A histidine on the target meets the binder from four sides at once: CDR1, CDR2, CDR3 and the framework all touch it. Beside it lie a lysine that attracts acidic side chains and a greasy patch that attracts aromatic ones. The target is the HTH marR-type domain-containing protein from Chloroflexota, and the sequence may be one domain of it. MarR-family proteins are typically DNA-binding regulators of transcription. The binder is a nanobody.

Target sequence: MLMGNISRLHATRADQSLEAIGLFRGQAILLMLLSHQDGLTHSEIAEKLEISPAAATKVIKRMEALHYLQRRPDPADERISRVFLEEESWTVIRQIKNAFQQIDQILLTDLSPDEKDMLIKLLNKVYANLLEQPAGPPEIQPDL
Starting binder sequence: EVQLVESGGGLVQAGGSLRLSCVASGITLDGLDLAWYRQPPGNERDWVATIFYYFTFYADSVKGRFTVSRDNAKNTLYLQMNSLEPEDTATYYCWDQDNKIWGQGTLVTVSS

Modelled complex:
Amino acid sequence: MLMGNISRLHATRADQSLEAIGLFRGQAILLMLLSHQDGLTHSEIAEKLEISPAAATKVIKRMEALHYLQRRPDPADERISRVFLEEESWTVIRQIKNAFQQIDQILLTDLSPDEKDMLIKLLNKVYANLLEQPAGPPEIQPDL
Amino acid sequence: EVQLVESGGGLVQAGGSLRLSCVASGITLDGLDLAWYRQPPGNERDWVATIFYYFTFYADSVKGRFTVSRDNAKNTLYLQMNSLEPEDTATYYCWDQDNKIWGQGTLVTVSS
């Protein structure tokens, strides 16, 4: 319950902060992805964003209309379209990073350095416990 | 002084696993845009994986086999490499995109 509510509130704050700079979360993720690997195809973007190819194309076209990215044909096969960042995107990429940094500052409000370290340690332990469960039919855990 | 120090490289047979670590000093990794790159012998440095908050991205060549993670309490970035192939042979570097800092690299050699 608590972890689920925290996750939802975090996502809501992220969406609000991105909306304030004119972006949806999928658009922000696309820009962050391209900042590390430019020249991706529509299919590669769809896969990495875990959305349909039609949805990826819609996001790409919208971002192109905003002048954040451009599409170019693949040099070896002009039927393939590859997506590249425009120069203007680096300013908004900084704004995206600042927005997430501000959300983290809210999350950690009134925590001492020792409390921040302990929280991170405990959360990493919880995360590791979930990862160590083998693949297979999910087992229903007792509620607390 | 800010330093990123990679470790965990070595010689491993194809199909094996390694976990690379990148320990930061002089800088806190929490909230940074962090990545792993690799440089195969005689080739350019290629992007491998990125972690930024809850977002992870992978190069197609490593998707499903490699996992990037961060332990903020230890100020350490990890790369878990499973099902290693000879094509994964490279020097692996951690990269702080926000501060433009490279690590020194750790060599991974995958033999057939």
């Amino acid at each position: 319950m608590l972890m689920g509510n925290i996750s939802r509130l975090h996502a809501t704050r992220a969406d609000q902060s991105l909306e304030a700079i004119g972006l949806f979360r999928g658009q922000a993720i696309l820009l962050m992805l391209l900042s590390h690997q430019d020249g991706l195809t529509h299919s590669e973007i769809a896969e990495k964003l875990e959305i349909s190819p039609a949805a990826a194309t819609k996001v790409i076209k919208r971002m192109e209309a905003l002048h954040y990215l451009q599409r170019r044909p693949d040099p070896a096969d002009e039927r393939i379209s590859r997506v590249f960042l425009e120069e203007e995107s680096w300013t908004v990429i900084r704004q995206i990073k600042n927005a997430f940094q501000q959300i983290d500052q809210i999350l950690l409000t009134d925590l001492s350095p020792d409390e921040k370290d302990m929280l991170i340690k405990l959360l990493n332990k919880v995360y590791a416990n979930l990862l160590e469960q083998p693949a297979g039919p999910p087992e229903i855990q007792p509620d607390l | 002084e800010v330093q990123l120090v990679e470790s965990g490289g070595g010689l491993v047979q194809a199909g094996g696993s390694l976990r690379l670590s990148c320990v930061a000093s002089g800088i806190t990794l929490d909230g940074l845009d962090l990545a792993w790159y690799r440089q195969p012998p005689g080739n350019e440095r290629d992007w491998v994986a990125t972690i930024f908050y809850y977002f992870t991205f992978y190069a197609d060549s490593v998707k499903g086999r490699f996992t990037v993670s961060r332990d903020n309490a230890k100020n350490t970035l990890y790369l878990q490499m499973n099902s290693l192939e000879p094509e994964d042979t490279a020097t692996y570097y951690c990269w702080d995109q926000d501060n433009k800092i490279w690590g020194q690299g750790t060599l991974v050699t995958v033999s057939s």

Numbering runs sequentially along each chain, so it differs from standard antibody schemes. The histidine is H36 and the lysine K97; the greasy patch includes I29, M32, L33 and F100. All structures here are computed, and every gain or loss of binding is a prediction, not a measurement. Each mutant is compared with the incumbent, the best design so far, which at first is the starting binder.

Problem: The first mutant carries Y54S in CDR2 and Q97I in CDR3. In the incumbent, Y54 packs against the target's H10, while Q97 hydrogen-bonds to H36 and lies against it. Rate Y54S plus Q97I as positive, negative, or null for affinity.

Solution: Negative, most likely, and by a large margin in the prediction. The model finds no dependable placement for either new side chain. Isoleucine cannot hydrogen-bond through its side chain, which may hurt beside H36, but the pair doesn't show which swap matters more. The incumbent stays.

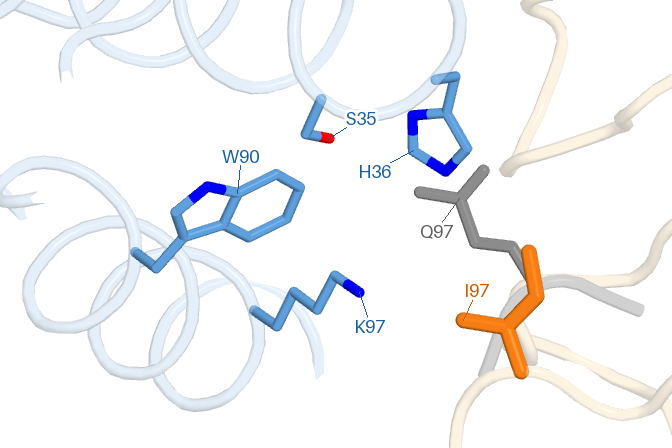
Close-up of Q97I near target residues S35, H36, W90 and K97, with the old side chain in gray, the new one in orange and the target's residues in blue. Here and below, any dashes link polar atoms that lie close in one sampled model; some don't hold up in repeat predictions, and the text doesn't count them.

Problem: D33 in CDR1 hydrogen-bonds to H36 and forms a salt bridge with K97. D98 in CDR3 forms a second salt bridge with the same lysine. True or false: compared with the incumbent, D33V plus D98L changes binding to the target very little.

Solution: False; binding is predicted to deteriorate severely. Both acids that face K97 are gone, and the mutant has no trustworthy pose. The likely reason is charge: valine and leucine offer a lysine nothing to pair with. The incumbent is unchanged.

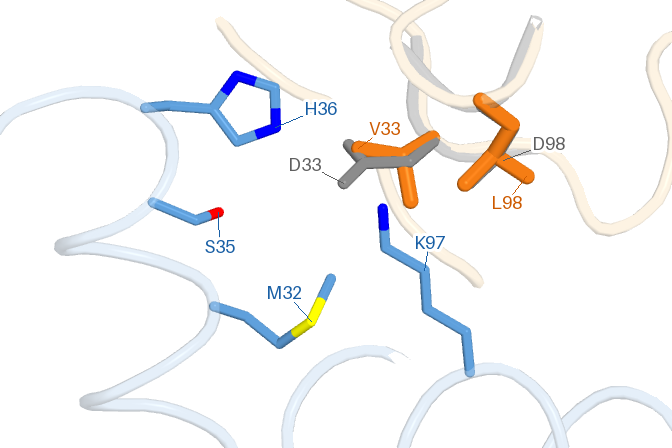
D33V and D98L, laid onto the earlier design's pose, near target residues M32, S35, H36 and K97.

Problem: T50 in CDR2 and Q97 in CDR3 both hydrogen-bond to H36 and pack on it. The next mutant combines T50Q with Q97H. Is this pair deleterious to binding of the target?

Solution: Yes, deleterious, by a plain margin in the prediction. Neither new residue settles into a reliable position. Both are polar, so lost polarity is a poor explanation; the larger glutamine may crowd the place where threonine fits. That is only an inference, and the two swaps are not separated. The incumbent holds.

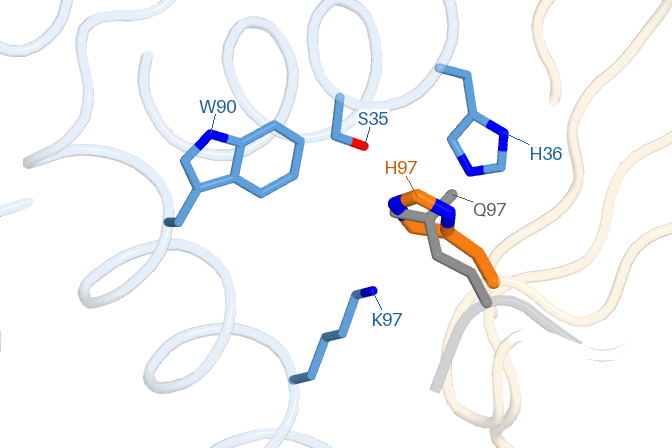
Close-up of Q97H with target residues S35, H36, W90 and K97.

Problem: F57 in CDR2 sits in the greasy patch, against I29, M32 and L33, and Y54 rests on H10. If we introduce Y54N and F57R together, should we expect the binder to improve?

Solution: No, expect a steep decline, according to the prediction. The interface is no longer modelled with confidence. A charged arginine in place of F57 is a poor match for three hydrophobic neighbors, which probably contributes, though Y54N may also cost something. Neither swap is kept.

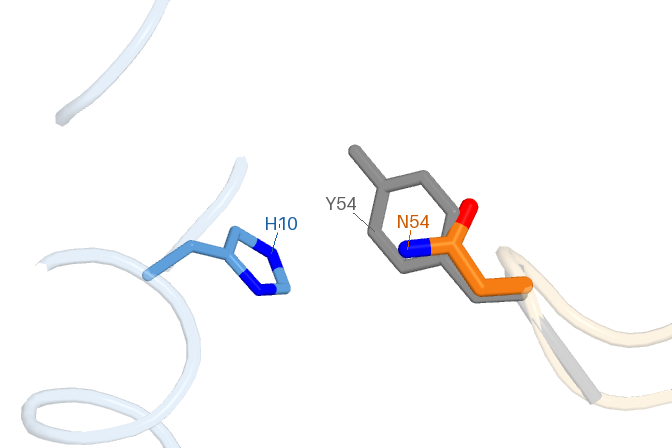
Y54N, laid onto the earlier design's pose, near target residue H10.

Problem: F52, also in CDR2, packs on M32, K97 and F100, next to F57 on its own greasy neighbors. Rate F52G plus F57D as positive, negative, or null for affinity.

Solution: Negative, most likely, with a large predicted loss. No secure pose emerges. Glycine has no side chain to fill the space F52 occupied, and aspartate brings charge to a hydrophobic surface, so the mutant probably gives up much of its greasy contact. The incumbent remains.

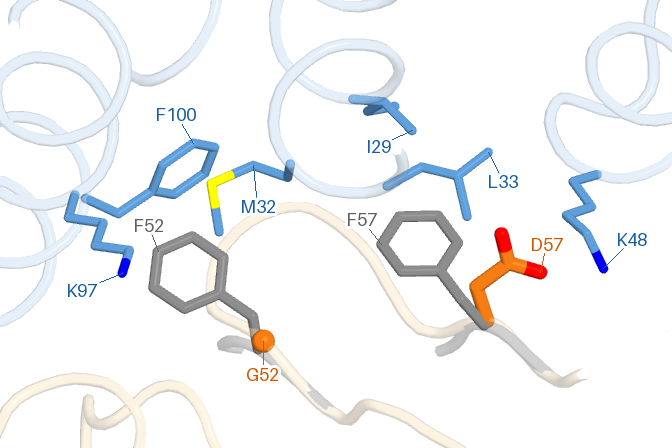
F52G and F57D, laid onto the earlier design's pose, near target residues I29, M32, L33, K48, K97 and F100.

Problem: Now a gentler change at F57, which touches I29, M32 and L33: F57Y keeps the ring and adds a hydroxyl. It comes with Y54R, which replaces the tyrosine lying on H10. True or false: compared with the incumbent, the pair changes binding very little.

Solution: False; binding is predicted to deteriorate, plainly though not drastically. The new contacts can't be read, because the pose is uncertain. The added hydroxyl may sit badly among greasy residues, but Y54R could equally be to blame. The incumbent carries on.

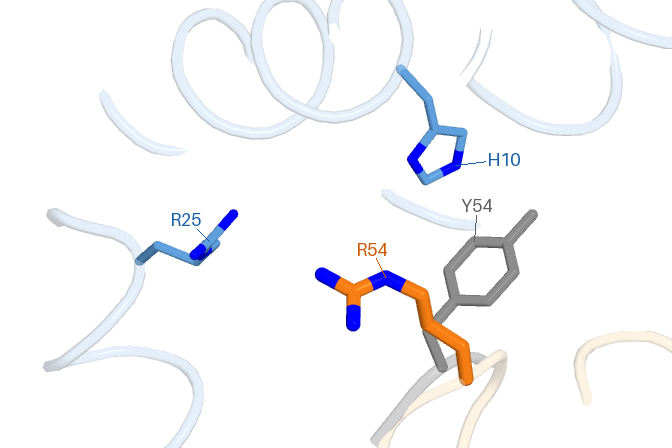
Y54R, laid onto the earlier design's pose, near target residues H10 and R25.

Problem: D33Q removes the charge that pairs with K97 but keeps a polar group that could still face H36. F57I, its partner, keeps a greasy side chain against I29, M32 and L33 but loses the ring. Is the pair deleterious to binding of the target?

Solution: Yes, deleterious, and strongly so by prediction. The model again cannot place the mutant with confidence. The missing negative charge at position 33 is a reasonable suspect, and the missing ring at 57 is another. Neither swap goes forward.

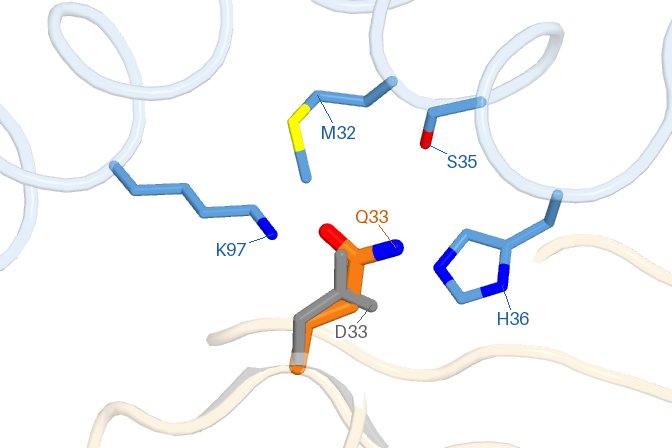
D33Q, laid onto the earlier design's pose, near target residues M32, S35, H36 and K97.

Problem: Y53 in CDR2 hydrogen-bonds to the backbone of F100 and Q101 and packs on F100 and D104. F55, close by, packs on I29 and F100. If we introduce Y53F and F55Y, moving a hydroxyl from one position to the other, should we expect the binder to improve?

Solution: No, expect no meaningful change in predicted affinity. F53 loses the hydrogen bonds but still packs on F100, Q101 and D104, and Y55 keeps both of F55's contacts. Retained ring packing may explain the tie. The incumbent keeps its place.

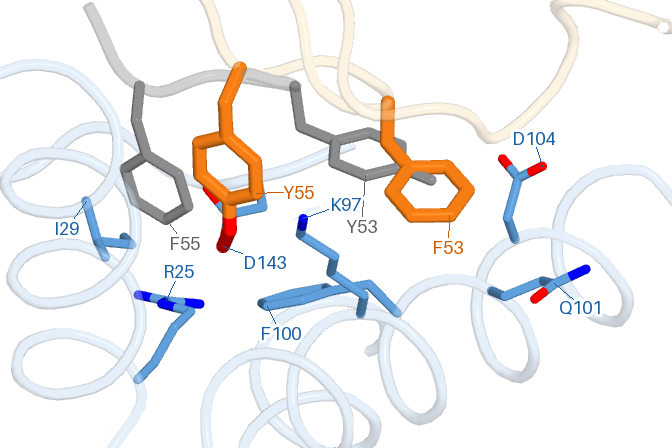
Close-up of Y53F and F55Y with target residues R25, I29, K97, F100, Q101, D104 and D143.

Problem: F55Y returns, this time with L29D. L29, in CDR1, makes no steady contact with the target; F55 still packs on I29 and F100. Rate L29D plus F55Y as positive, negative, or null for affinity.

Solution: Positive, most likely, by a plain predicted margin. D29 touches nothing and Y55 keeps its packing, but the whole pose shifts. L32 now packs on F100 and Q101, Y53 trades its backbone bonds for one to H10, and D30 no longer sits near the like-charged D104. Easing that repulsion may help, but how the two swaps bring about the shift is unclear. Both carry forward in the new incumbent.

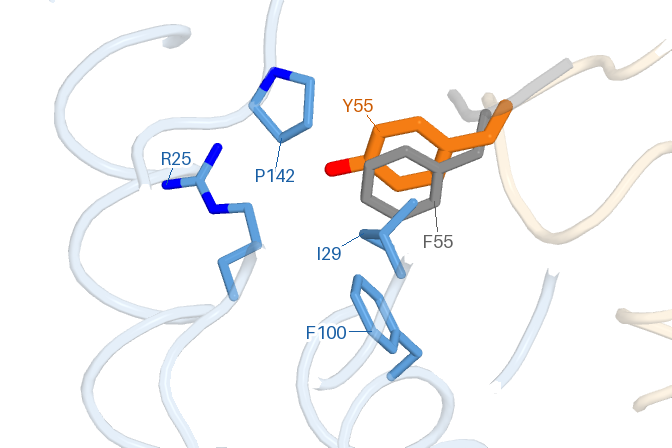
Close-up of F55Y with target residues R25, I29, F100 and P142.

Problem: In the new incumbent, D98 packs on K97 and forms a salt bridge with it, and Y54 packs on H10. D98E keeps the charge on a longer side chain, and Y54L replaces a ring with a smaller greasy group. True or false: this pair changes binding very little.

Solution: False; binding is predicted to deteriorate, by a plain margin. E98 keeps the salt bridge but loses the packing, and L54 makes only marginal contact with H10. Glutamate's extra length may suit K97 less well, though Y54L shares the blame. The incumbent stands.

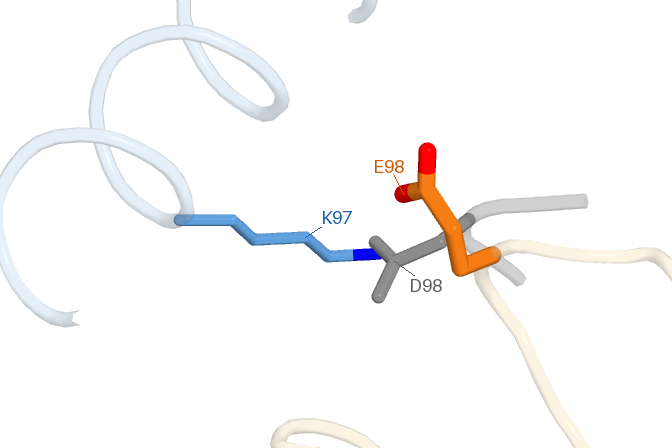
Close-up of D98E with target residue K97.

Problem: Y55 packs on I29 and F100, and D98 pairs with K97. The next mutant has Y55M and D98N. Is it deleterious to binding of the target?

Solution: Yes, deleterious, with a large predicted drop. M55 keeps I29 but loses F100, and N98 keeps only a hydrogen bond to K97. L32 also leaves F100, and Y54 leaves H10. Neutral asparagine cannot form the salt bridge, a likely part of the cost. Both swaps are dropped.

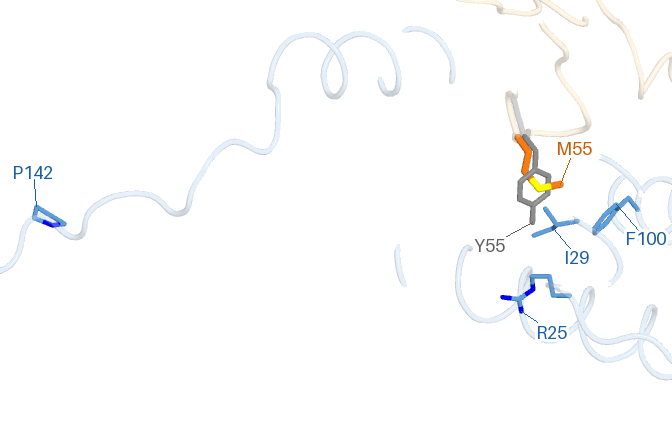
Close-up of Y55M with target residues R25, I29, F100 and P142.

Problem: Y55Q swaps the ring over I29 and F100 for a polar chain, while F57W enlarges the ring that packs on I29 and L33. If we introduce both, should we expect the binder to improve?

Solution: No, expect a plain decline in predicted binding. W57 does reach M32 as well, but Q55 has no steady contact and L32 loses F100. Q97 gains packing on the target's S35, evidently not enough to compensate. Losing the aromatic ring at 55 probably outweighs the larger one at 57. The incumbent is retained.

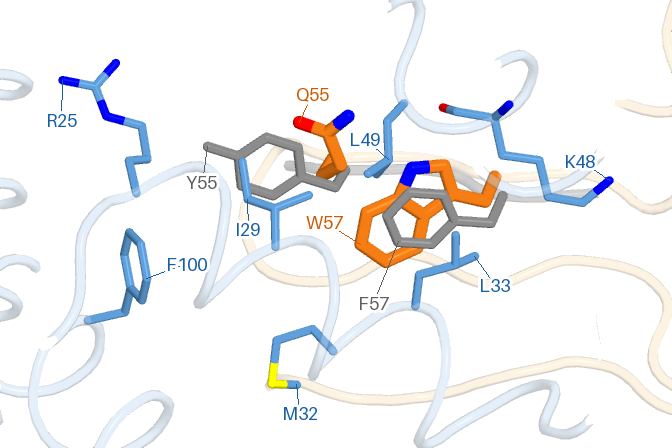
Close-up of Y55Q and F57W with target residues I29, M32, L33, R25, K48, L49 and F100.

Problem: Y53 now hydrogen-bonds to H10 and D104 and packs on both, as well as on F100. L32 packs on F100 and Q101. Rate L32Y plus Y53E as positive, negative, or null for affinity.

Solution: Negative, most likely, by a plain margin in the prediction. Y32 finds no steady partner, and E53 keeps only F100 while bringing its negative charge close to D104. Repulsion between the two acids is a likely contributor. The incumbent is unaltered.

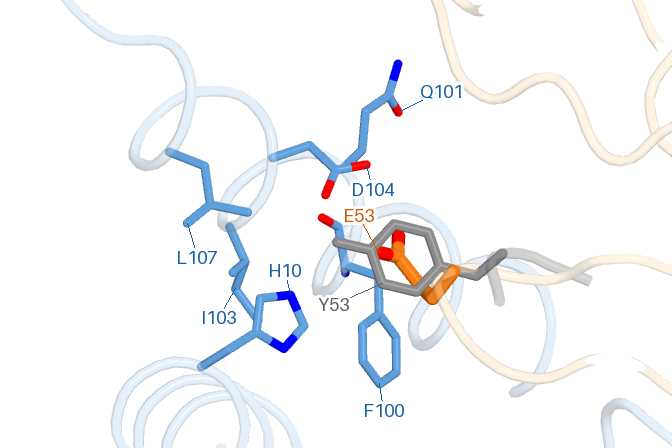
Close-up of Y53E with target residues H10, F100, Q101, I103, D104 and L107.

Problem: D30 in CDR1 hydrogen-bonds to Q101. D33 bonds to H36 and forms its salt bridge with K97. The mutant has D30S and D33E, the second preserving charge but adding length. True or false: the pair changes binding very little.

Solution: False; predicted binding deteriorates sharply, and the pose is no longer credible. Since D33E keeps the negative charge, charge alone may not be enough at 33; aspartate's shorter length may matter too. D30S could also contribute. Neither swap is adopted.

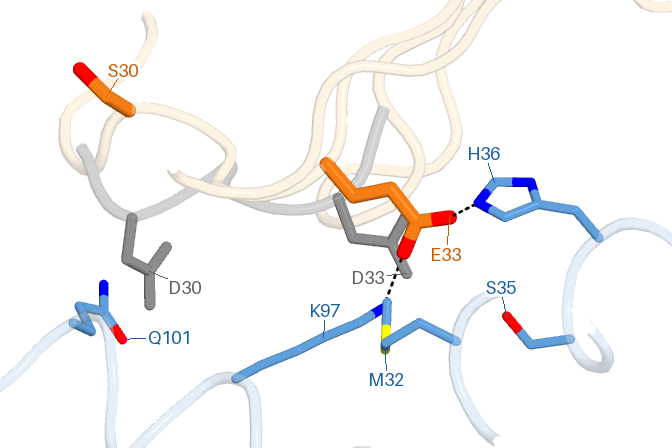
D30S and D33E in close-up, with target residues M32, S35, H36, K97 and Q101.

Problem: D30L gives up the hydrogen bond to Q101, and Y54S gives up the packing on H10. Is this pair deleterious to binding of the target?

Solution: No; it is advantageous, by a plain predicted margin. Yet neither L30 nor S54 makes a steady contact, so the contacts don't explain the gain. What they do suggest is that the bond to Q101 and the ring on H10 can be spared, at least together. Both swaps join the incumbent.

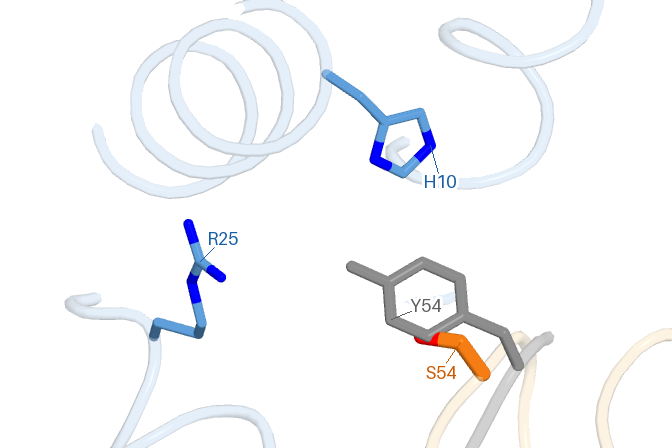
Close-up of Y54S with target residues H10 and R25.

Problem: Q97 now hydrogen-bonds to S35 and H36 and packs on H36 and W90. Q97A cuts it back to a methyl group, while D29S changes a residue with no steady contact. If we introduce both, should we expect the binder to improve?

Solution: No, expect no meaningful change in predicted affinity. A97 only grazes H36 and K97, but Y37 in the framework gains a hydrogen bond to H36, and F52 gains packing on I29. Those gains may offset the loss of Q97. The incumbent stays without either swap.

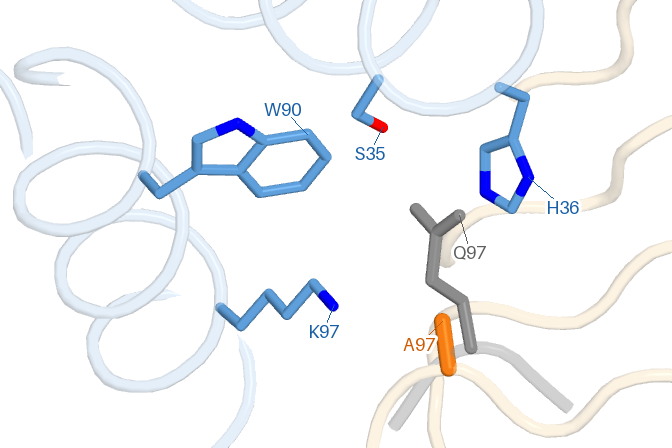
Close-up of Q97A with target residues S35, H36, W90 and K97.

Problem: Q97A appears again, giving up the same contacts with S35, H36 and W90. Its partner is T56Y in CDR2, where T56 touches nothing steadily. Rate the pair as positive, negative, or null for affinity.

Solution: Positive, most likely, by a plain predicted margin. Y56 packs on the target's I140, and the Y37 bond to H36 and F52 packing on I29 appear again. Since Q97A with D29S is about neutral, the new aromatic contact is a plausible source of the gain, though T56Y is never tested alone. Both swaps are carried forward.

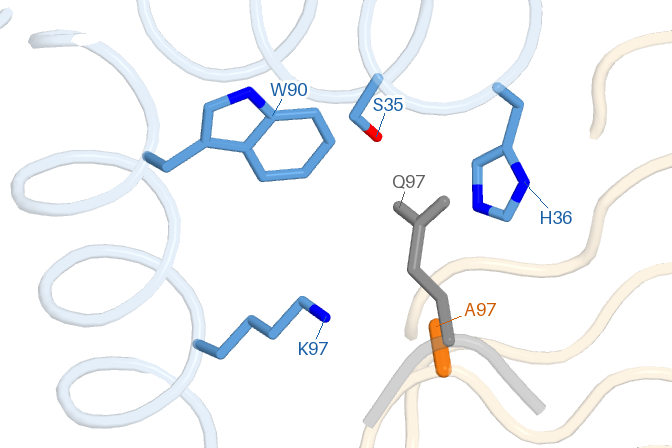
Close-up of Q97A, here alongside T56Y, with target residues S35, H36, W90 and K97.

This last mutant is the best overall, predicted to bind far better than the starting design. It carries L29D, D30L, Y54S, F55Y, T56Y and Q97A.

Final binder sequence: EVQLVESGGGLVQAGGSLRLSCVASGITDLGLDLAWYRQPPGNERDWVATIFYSYYFYADSVKGRFTVSRDNAKNTLYLQMNSLEPEDTATYYCWDADNKIWGQGTLVTVSS

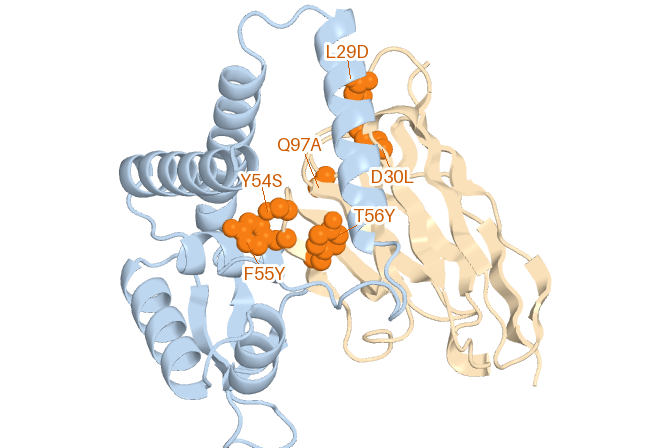
The whole final complex, with the target in pale blue, the binder in pale orange and the side chains that differ from the start as orange spheres.

What does this target want from a binder? The predictions favor short acids facing K97: aspartate at 33 and 98. Every replacement at either position comes out worse, including glutamate, though always alongside another swap. Around H36 they favor T50, W47 and Y37, with a small residue tolerated at 97; isoleucine and histidine there appear only in losing pairs.

On the greasy patch, they favor aromatic rings at 52, 55 and 57. Tyrosine serves well at 55, where methionine and glutamine appear in losing pairs. At 57, phenylalanine outlasts charged, aliphatic and other aromatic replacements, none tried alone. Y53 suits the area around H10, F100 and D104; phenylalanine is tolerated there in the original pose, but an acid near D104 is best avoided. A ring at 56 probably helps by reaching I140.

Positions 30 and 54 look more forgiving, since both can lose their contacts in a mutant predicted to improve. The broader lesson is to keep charge opposite K97 and rings on the patch, and to remember that a lost contact need not mean lost affinity.